# Mutating a minibinder against an XRE family transcriptional regulator

A tyrosine, offering both an aromatic face for packing and a hydroxyl for hydrogen bonding, distinguishes the binding site on this XRE family transcriptional regulator from Lachnospiraceae. The rest of the site is mostly helical and mixes nonpolar, polar and charged side chains.

Target sequence: MKQQTTDELMKLLTATKNTAELKQYTDTLPEMAAVSTFPEYLNEQMIAHNITAANLIAAAQIQRNYGYQILDGRRSPSRDKVISLCLALKLDLLETQRALTLTKNGQLYSKSKRDSILIFAIEKKLSVIDANALLEELGEPSLS

Starting minibinder, 73 residues: DEEEREKKKELIEYIKELIKNNPSLGDSSKKVRQFFIENLKELESANDEDIEEVYMELQHLKRQILFVIRKSQ

A model of the two together, with the target as the first chain:
């Protein structure tokens, strides 16, 4: 079974007409869509961006012990921690939204003032420090 | 404290053996292997005052290397 994009899967799903077809979709889904865990995703991104764990945790402004627990999969990060890690990795918006999905967090929503600022920070590749400065300037809580 | 230093030494030697025994680590690119070698060198030279932190970093480095080995197979 060939790996399918999210758009391809959505077309297959919306074309289903009854529970029998839905069951077939859900039964074949593991073969059609490989999904990394969040620690696996982070590991891939750290290697791709040539960043060590120590440097990532420092750039994300995360307490060191807690940062390693996140990276090793021993702790589930909060939404703000996920966004901080993505900014520190210089991930683009699509990569950041994927990280939020993998951690069962709400995606960045352009109609939210705070999320709009974060989307801008991601698009401009701002550091966590600079993103927080912008949040404070515009009257929103910093990433914590 | 001496036990923690010995555990650190053992982990460093294990990671060195992992790198040595996997000369094509990360497919044909030498960048992945070099990334791990440089990371290990920094941790090996780290001050023992933060030995628990260094040990956690070494455990994570080991996990990264094993992940790359597993994906290559």

The binder's third helix supplies most of the starting interface, with Met56, Glu57 and His60 gathered around that tyrosine, target Tyr68. Its second helix lies against target Ile47 and the loop from Asn50 to Thr52. All structures and binding effects described here, however plausible, are computed predictions and have not been measured.

1. The mutation M56Q leaves predicted affinity essentially unchanged. Binder Met56 rests against target Asn65 and Tyr68, while glutamine keeps the Tyr68 contact and forms a hydrogen bond to Asn65. Exchanging some packing for a polar interaction appears to be an even trade here, and the starting design is retained.

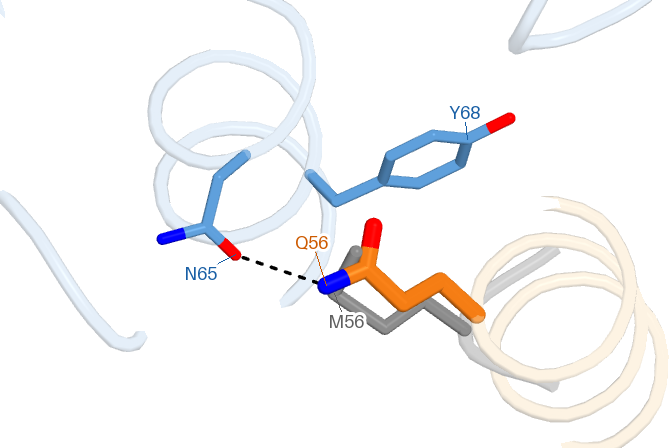
M56Q beside target Asn65 and Tyr68, with the old side chain in gray, the new one in orange and target residues in blue. These views use one predicted model apiece and draw its polar contacts as dashes; the description keeps to bonds found in a majority of the models.

2. With E57A and Q64E, the mutant underperforms the starting design in silico. Binder Glu57 originally touches target Ala54 and hydrogen-bonds to Tyr68, and binder Gln64 hydrogen-bonds to target Asn43. The mutant cannot be placed reliably on the target, so its contacts are unknown. Alanine has no polar side chain, and glutamate lacks glutamine's hydrogen-bond donor, so either change could be responsible. Neither is kept.

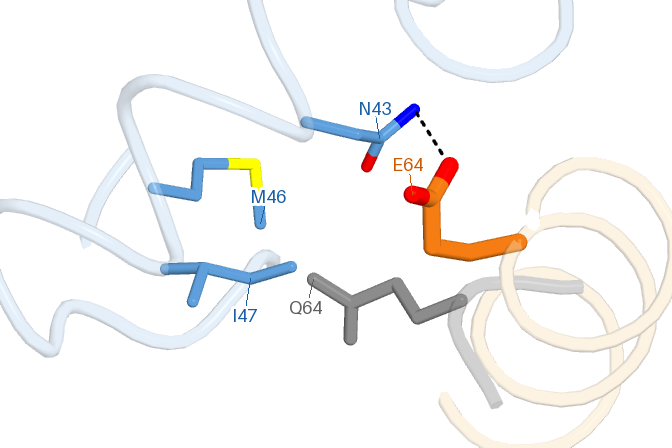
Q64E with target Asn43, Met46 and Ile47.

3. F67L gives a mutant that is level with the starting design by the score. Late in the third helix, binder Phe67 lies against target Glu40 and Glu44, whereas leucine meets Glu40 and Asn43. An aliphatic side chain seems able to stand in for the ring in this setting, but it brings no advantage, and phenylalanine stays.

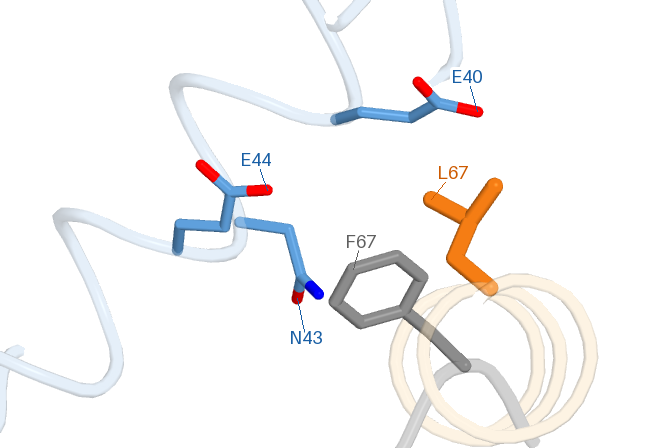
F67L next to target Glu40, Asn43 and Glu44.

4. When E53P and V68N are made together, predicted affinity rises sharply. Binder Glu53 had formed a salt bridge with target Arg64, and proline retains only the packing. Binder Val68 had grazed target Ile47, and asparagine finds no lasting partner. The new contacts appear at binder Glu57, which now touches target Ala53 and hydrogen-bonds to the backbone of Ala53 and Ala54. Proline, often tolerated near the start of a helix, may help seat this glutamate, although the two mutations are not tested separately. Both enter the best design so far.

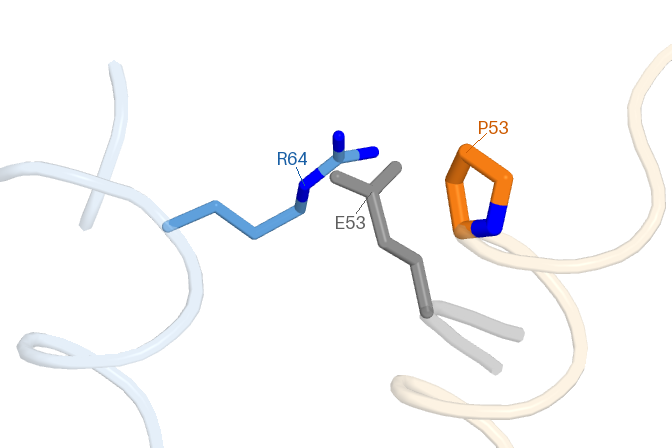
E53P beside target Arg64.

5. The mutant carrying E57M and H60Y is expected to be a much weaker binder than the best design so far. Methionine cannot reproduce the hydrogen bonds from binder Glu57 to the target backbone and Tyr68. Tyrosine adds bulk where binder His60 fits against target Ala53, Tyr68 and Leu71 and hydrogen-bonds to Asp72. No dependable model of the complex emerges, so these explanations are inferences from the old contacts. The pair is discarded.

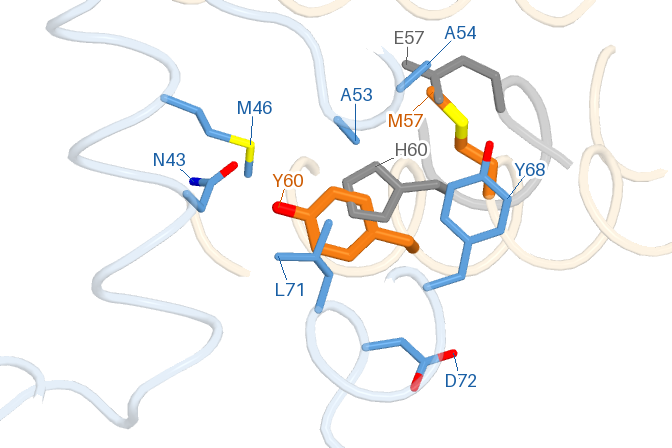
H60Y and E57M among target residues including Ala53, Ala54, Tyr68 and Asp72.

6. H60F, made alone, outperforms the best design so far in silico. Phenylalanine gives up the histidine's hydrogen bond to target Asp72 but lies against that residue, keeps Ala53, Tyr68 and Leu71, and also reaches Met46. This largely nonpolar pocket probably suits a hydrophobic ring better than a polar one. Elsewhere, binder Asn68 gains a hydrogen bond to target Asn43, and binder Arg63 loses its packing against target Asp72. H60F is carried forward with E53P and V68N.

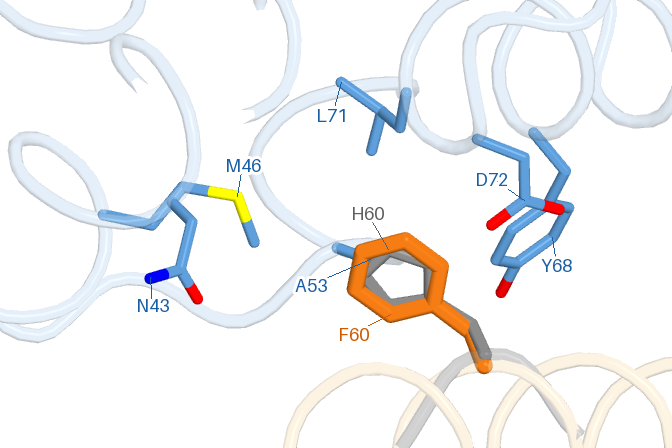
H60F with target Asn43, Met46, Ala53, Tyr68, Leu71 and Asp72.

7. Combining L66Q with F67W makes no appreciable difference to predicted affinity. Binder position 66 has no persistent contact with the target as either leucine or glutamine. Binder Phe67, which by now rests on target Glu40 and Asn43, gives way to a tryptophan that meets Pro39 and Glu40. There seems to be room for a larger ring, but neither mutation is adopted.

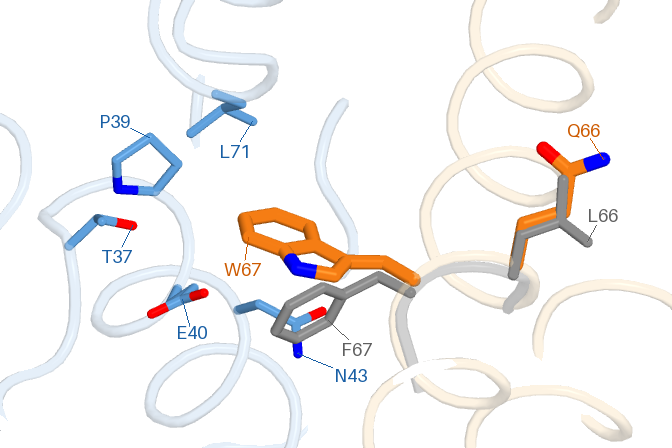
F67W and L66Q with target residues including Pro39, Glu40 and Asn43.

8. V32A together with R70K is far inferior by the score. In the binder's second helix, alanine still touches target Ile47 as valine did, and neither arginine nor lysine at binder position 70 engages the target steadily. Binder Met56 loses its contact with target Asn65. A smaller side chain may cover Ile47 less well, but the contacts do not fully explain so large a loss or show which mutation causes it. Both are dropped.

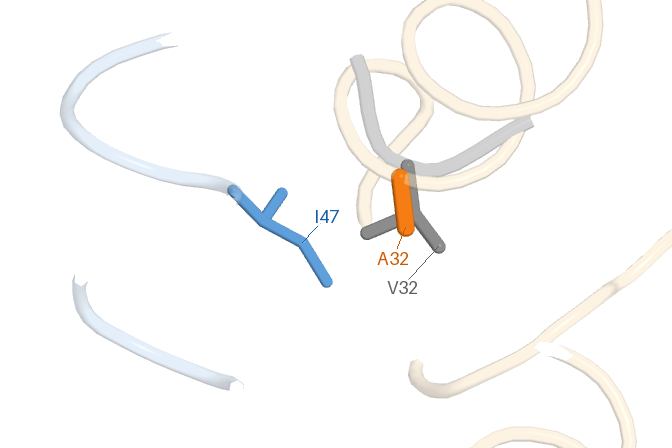
V32A next to target Ile47.

9. On introducing P53W and F60I, predicted affinity falls steeply. Tryptophan extends the proline's contact with target Arg64 to Asn65 and Tyr68, while isoleucine keeps most of the phenylalanine's neighbors but misses target Met46. Binder Arg63 regains packing against target Asp72. However, binder Lys31 loses its packing and backbone hydrogen bond with target Ala48, and binder Met56 parts from target Arg64. The tryptophan may crowd its surroundings, or the branched isoleucine may fill the pocket poorly. Pro53 and Phe60 remain in the binder.

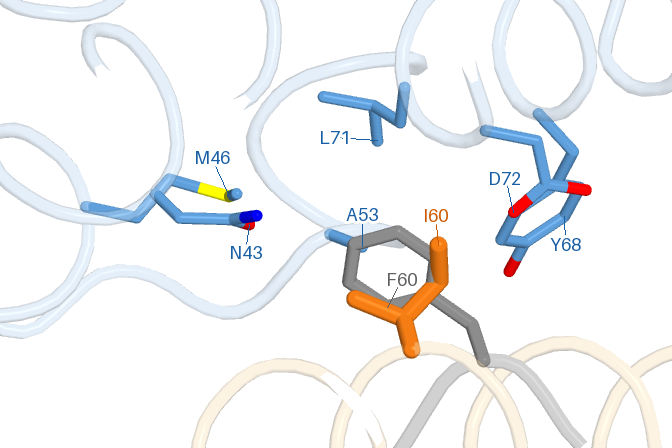
F60I amid target residues including Met46, Ala53, Tyr68 and Leu71.

10. The F36Y and E57K mutant underperforms by a wide margin in silico. Binder Phe36 only brushes target Ile47, whereas binder Glu57 accepts hydrogen bonds from the backbone of target Ala53 and Ala54, which lysine's positively charged amino group cannot do. The charge reversal is thus the likelier cause, though the mutant has no trustworthy bound arrangement and F36Y may contribute. Neither mutation is retained.

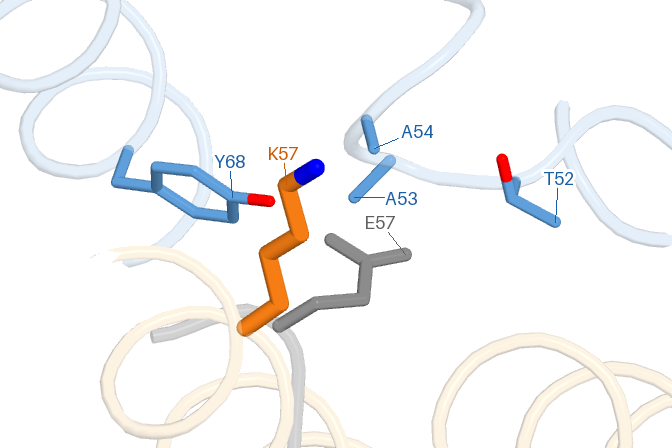
E57K with target Thr52, Ala53, Ala54 and Tyr68.

11. Pairing F60W with F67L is expected to give a far weaker binder. Tryptophan keeps target Ala53, Tyr68, Leu71 and Asp72 but loses Met46, and leucine no longer holds the contacts with target Glu40 and Asn43. The whole binder shifts: its Phe35 leaves target Asn50 and Ile51 for Met46, its Lys31 stops packing against target Ala48, and its Asn39 and Glu42 pick up target Ala53 and Thr52, respectively. Because F67L was neutral in the starting design, an oversized ring at position 60 is a reasonable suspect. The mutant is set aside.

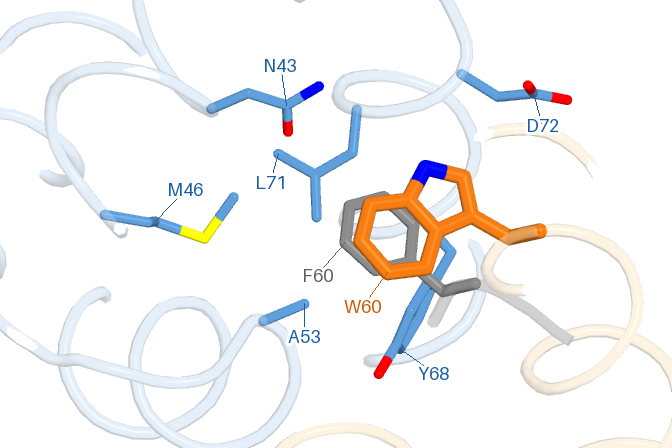
F60W with target residues including Met46, Tyr68, Leu71 and Asp72.

12. F35V and F67Y produce a mutant that is greatly inferior by the score. Binder Phe35 spans target Ile47, Asn50 and Ile51, a surface that valine is probably too short to cover. Tyrosine adds a hydroxyl to the ring that lies on target Glu40 and Asn43. The mutant's placement is too uncertain to reveal new contacts, and the two effects cannot be separated. Both phenylalanines stay.

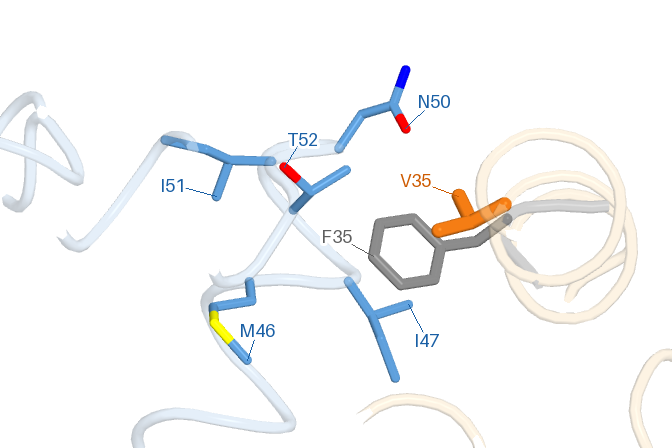
F35V beside target Met46, Ile47, Asn50, Ile51 and Thr52.

13. With E57R and F60Y, predicted affinity falls a long way. Arginine still touches target Ala54 and Tyr68 but makes none of the glutamate's hydrogen bonds. Tyrosine preserves the phenylalanine's contacts except that with target Asp72. The missing hydrogen bonds offer a ready explanation, although a hydroxyl in the nonpolar pocket could carry its own cost. The best design so far is unchanged.

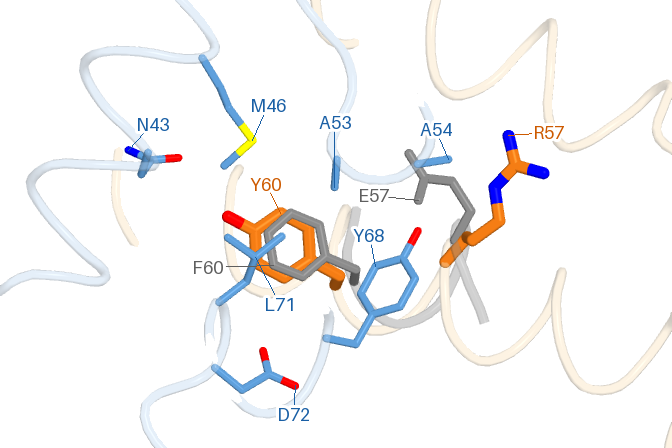
F60Y and E57R among target residues including Met46, Ala53, Ala54 and Tyr68.

14. E57A combined with F67L underperforms in silico. Alanine loses the glutamate's hydrogen bonds and only skims target Tyr68. Leucine keeps target Asn43 but not Glu40, and binder Phe35 gains a contact with target Met46. Every mutant lacking binder Glu57 has fared worse, which suggests that its carboxylate matters, although each also carries a second mutation. This pair is not kept.

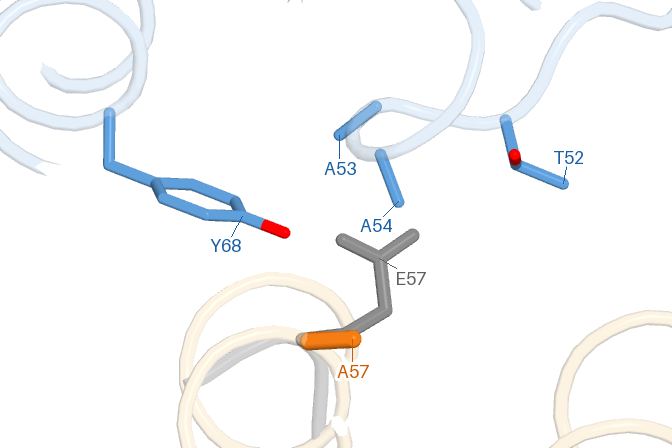
E57A near target Thr52, Ala53, Ala54 and Tyr68.

15. The single mutation F67H is expected to make a much weaker binder. Histidine keeps the contact with target Glu40 but loses Asn43, and the hydrogen bond from binder Asn68 to that same asparagine disappears. Since leucine and tryptophan were tolerated in mutants 3 and 7, this position seems to depend more on hydrophobic bulk than on aromaticity. Phenylalanine is retained.

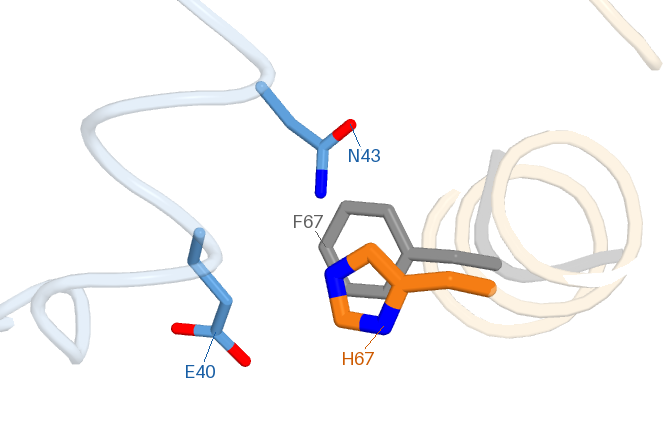
F67H beside target Glu40 and Asn43.

16. The mutant with N47P and M56Q is superior by the score to the best design so far. Binder position 47 lies in a loop and makes no regular target contact before or after, though proline may stiffen that loop. Binder Met56 had rested against target Arg64, Asn65 and Tyr68, while glutamine keeps Tyr68 and hydrogen-bonds to both Arg64 and Asn65. M56Q alone was neutral in the starting design, where it formed no bond to Arg64. The gain could therefore come from its new surroundings, from the proline, or from both. Both mutations are kept.

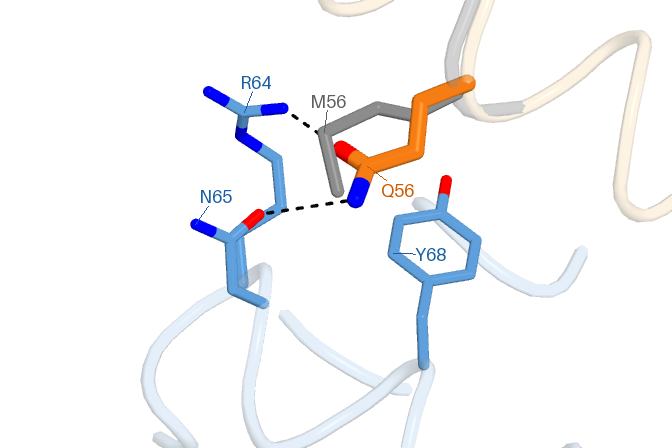
M56Q with target Arg64, Asn65 and Tyr68.

The best design overall is mutant 16, which carries N47P, E53P, M56Q, H60F and V68N. It far outperforms the starting design in silico, and its interface is predicted with confidence.

Final sequence: DEEEREKKKELIEYIKELIKNNPSLGDSSKKVRQFFIENLKELESAPDEDIEPVYQELQFLKRQILFNIRKSQ

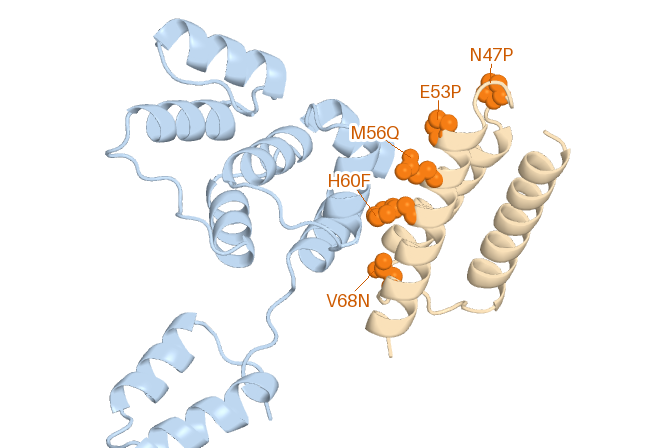
The final complex, with the target in pale blue, the binder in pale orange and side chains that differ from the start as orange spheres.

Against this target, the predictions favor a binder built around Glu57 and Phe60. The glutamate hydrogen-bonds to target Tyr68 and the backbone of Ala53 and Ala54, while the phenylalanine sits among target Ala53, Tyr68, Leu71 and Asp72. Hydrophobic side chains support them: binder Val32 and Phe35 cover the patch around target Ile47, and binder Phe67 lies on target Glu40 and Asn43.

Polar partners complete the modelled interface. Binder Gln56 bonds to target Arg64 and Asn65, binder Gln64 and Asn68 bond to target Asn43, and binder Arg63 and Lys71 form salt bridges with target Asp72 and Glu44, respectively. Prolines at binder positions 47 and 53 accompany predicted gains, though neither is tested alone.

The predictions disfavor histidine at binder positions 60 and 67. On the less direct evidence of paired mutations, they also argue against replacing Glu57, shrinking Val32 or Phe35, or exchanging Phe60 for isoleucine, tyrosine or tryptophan.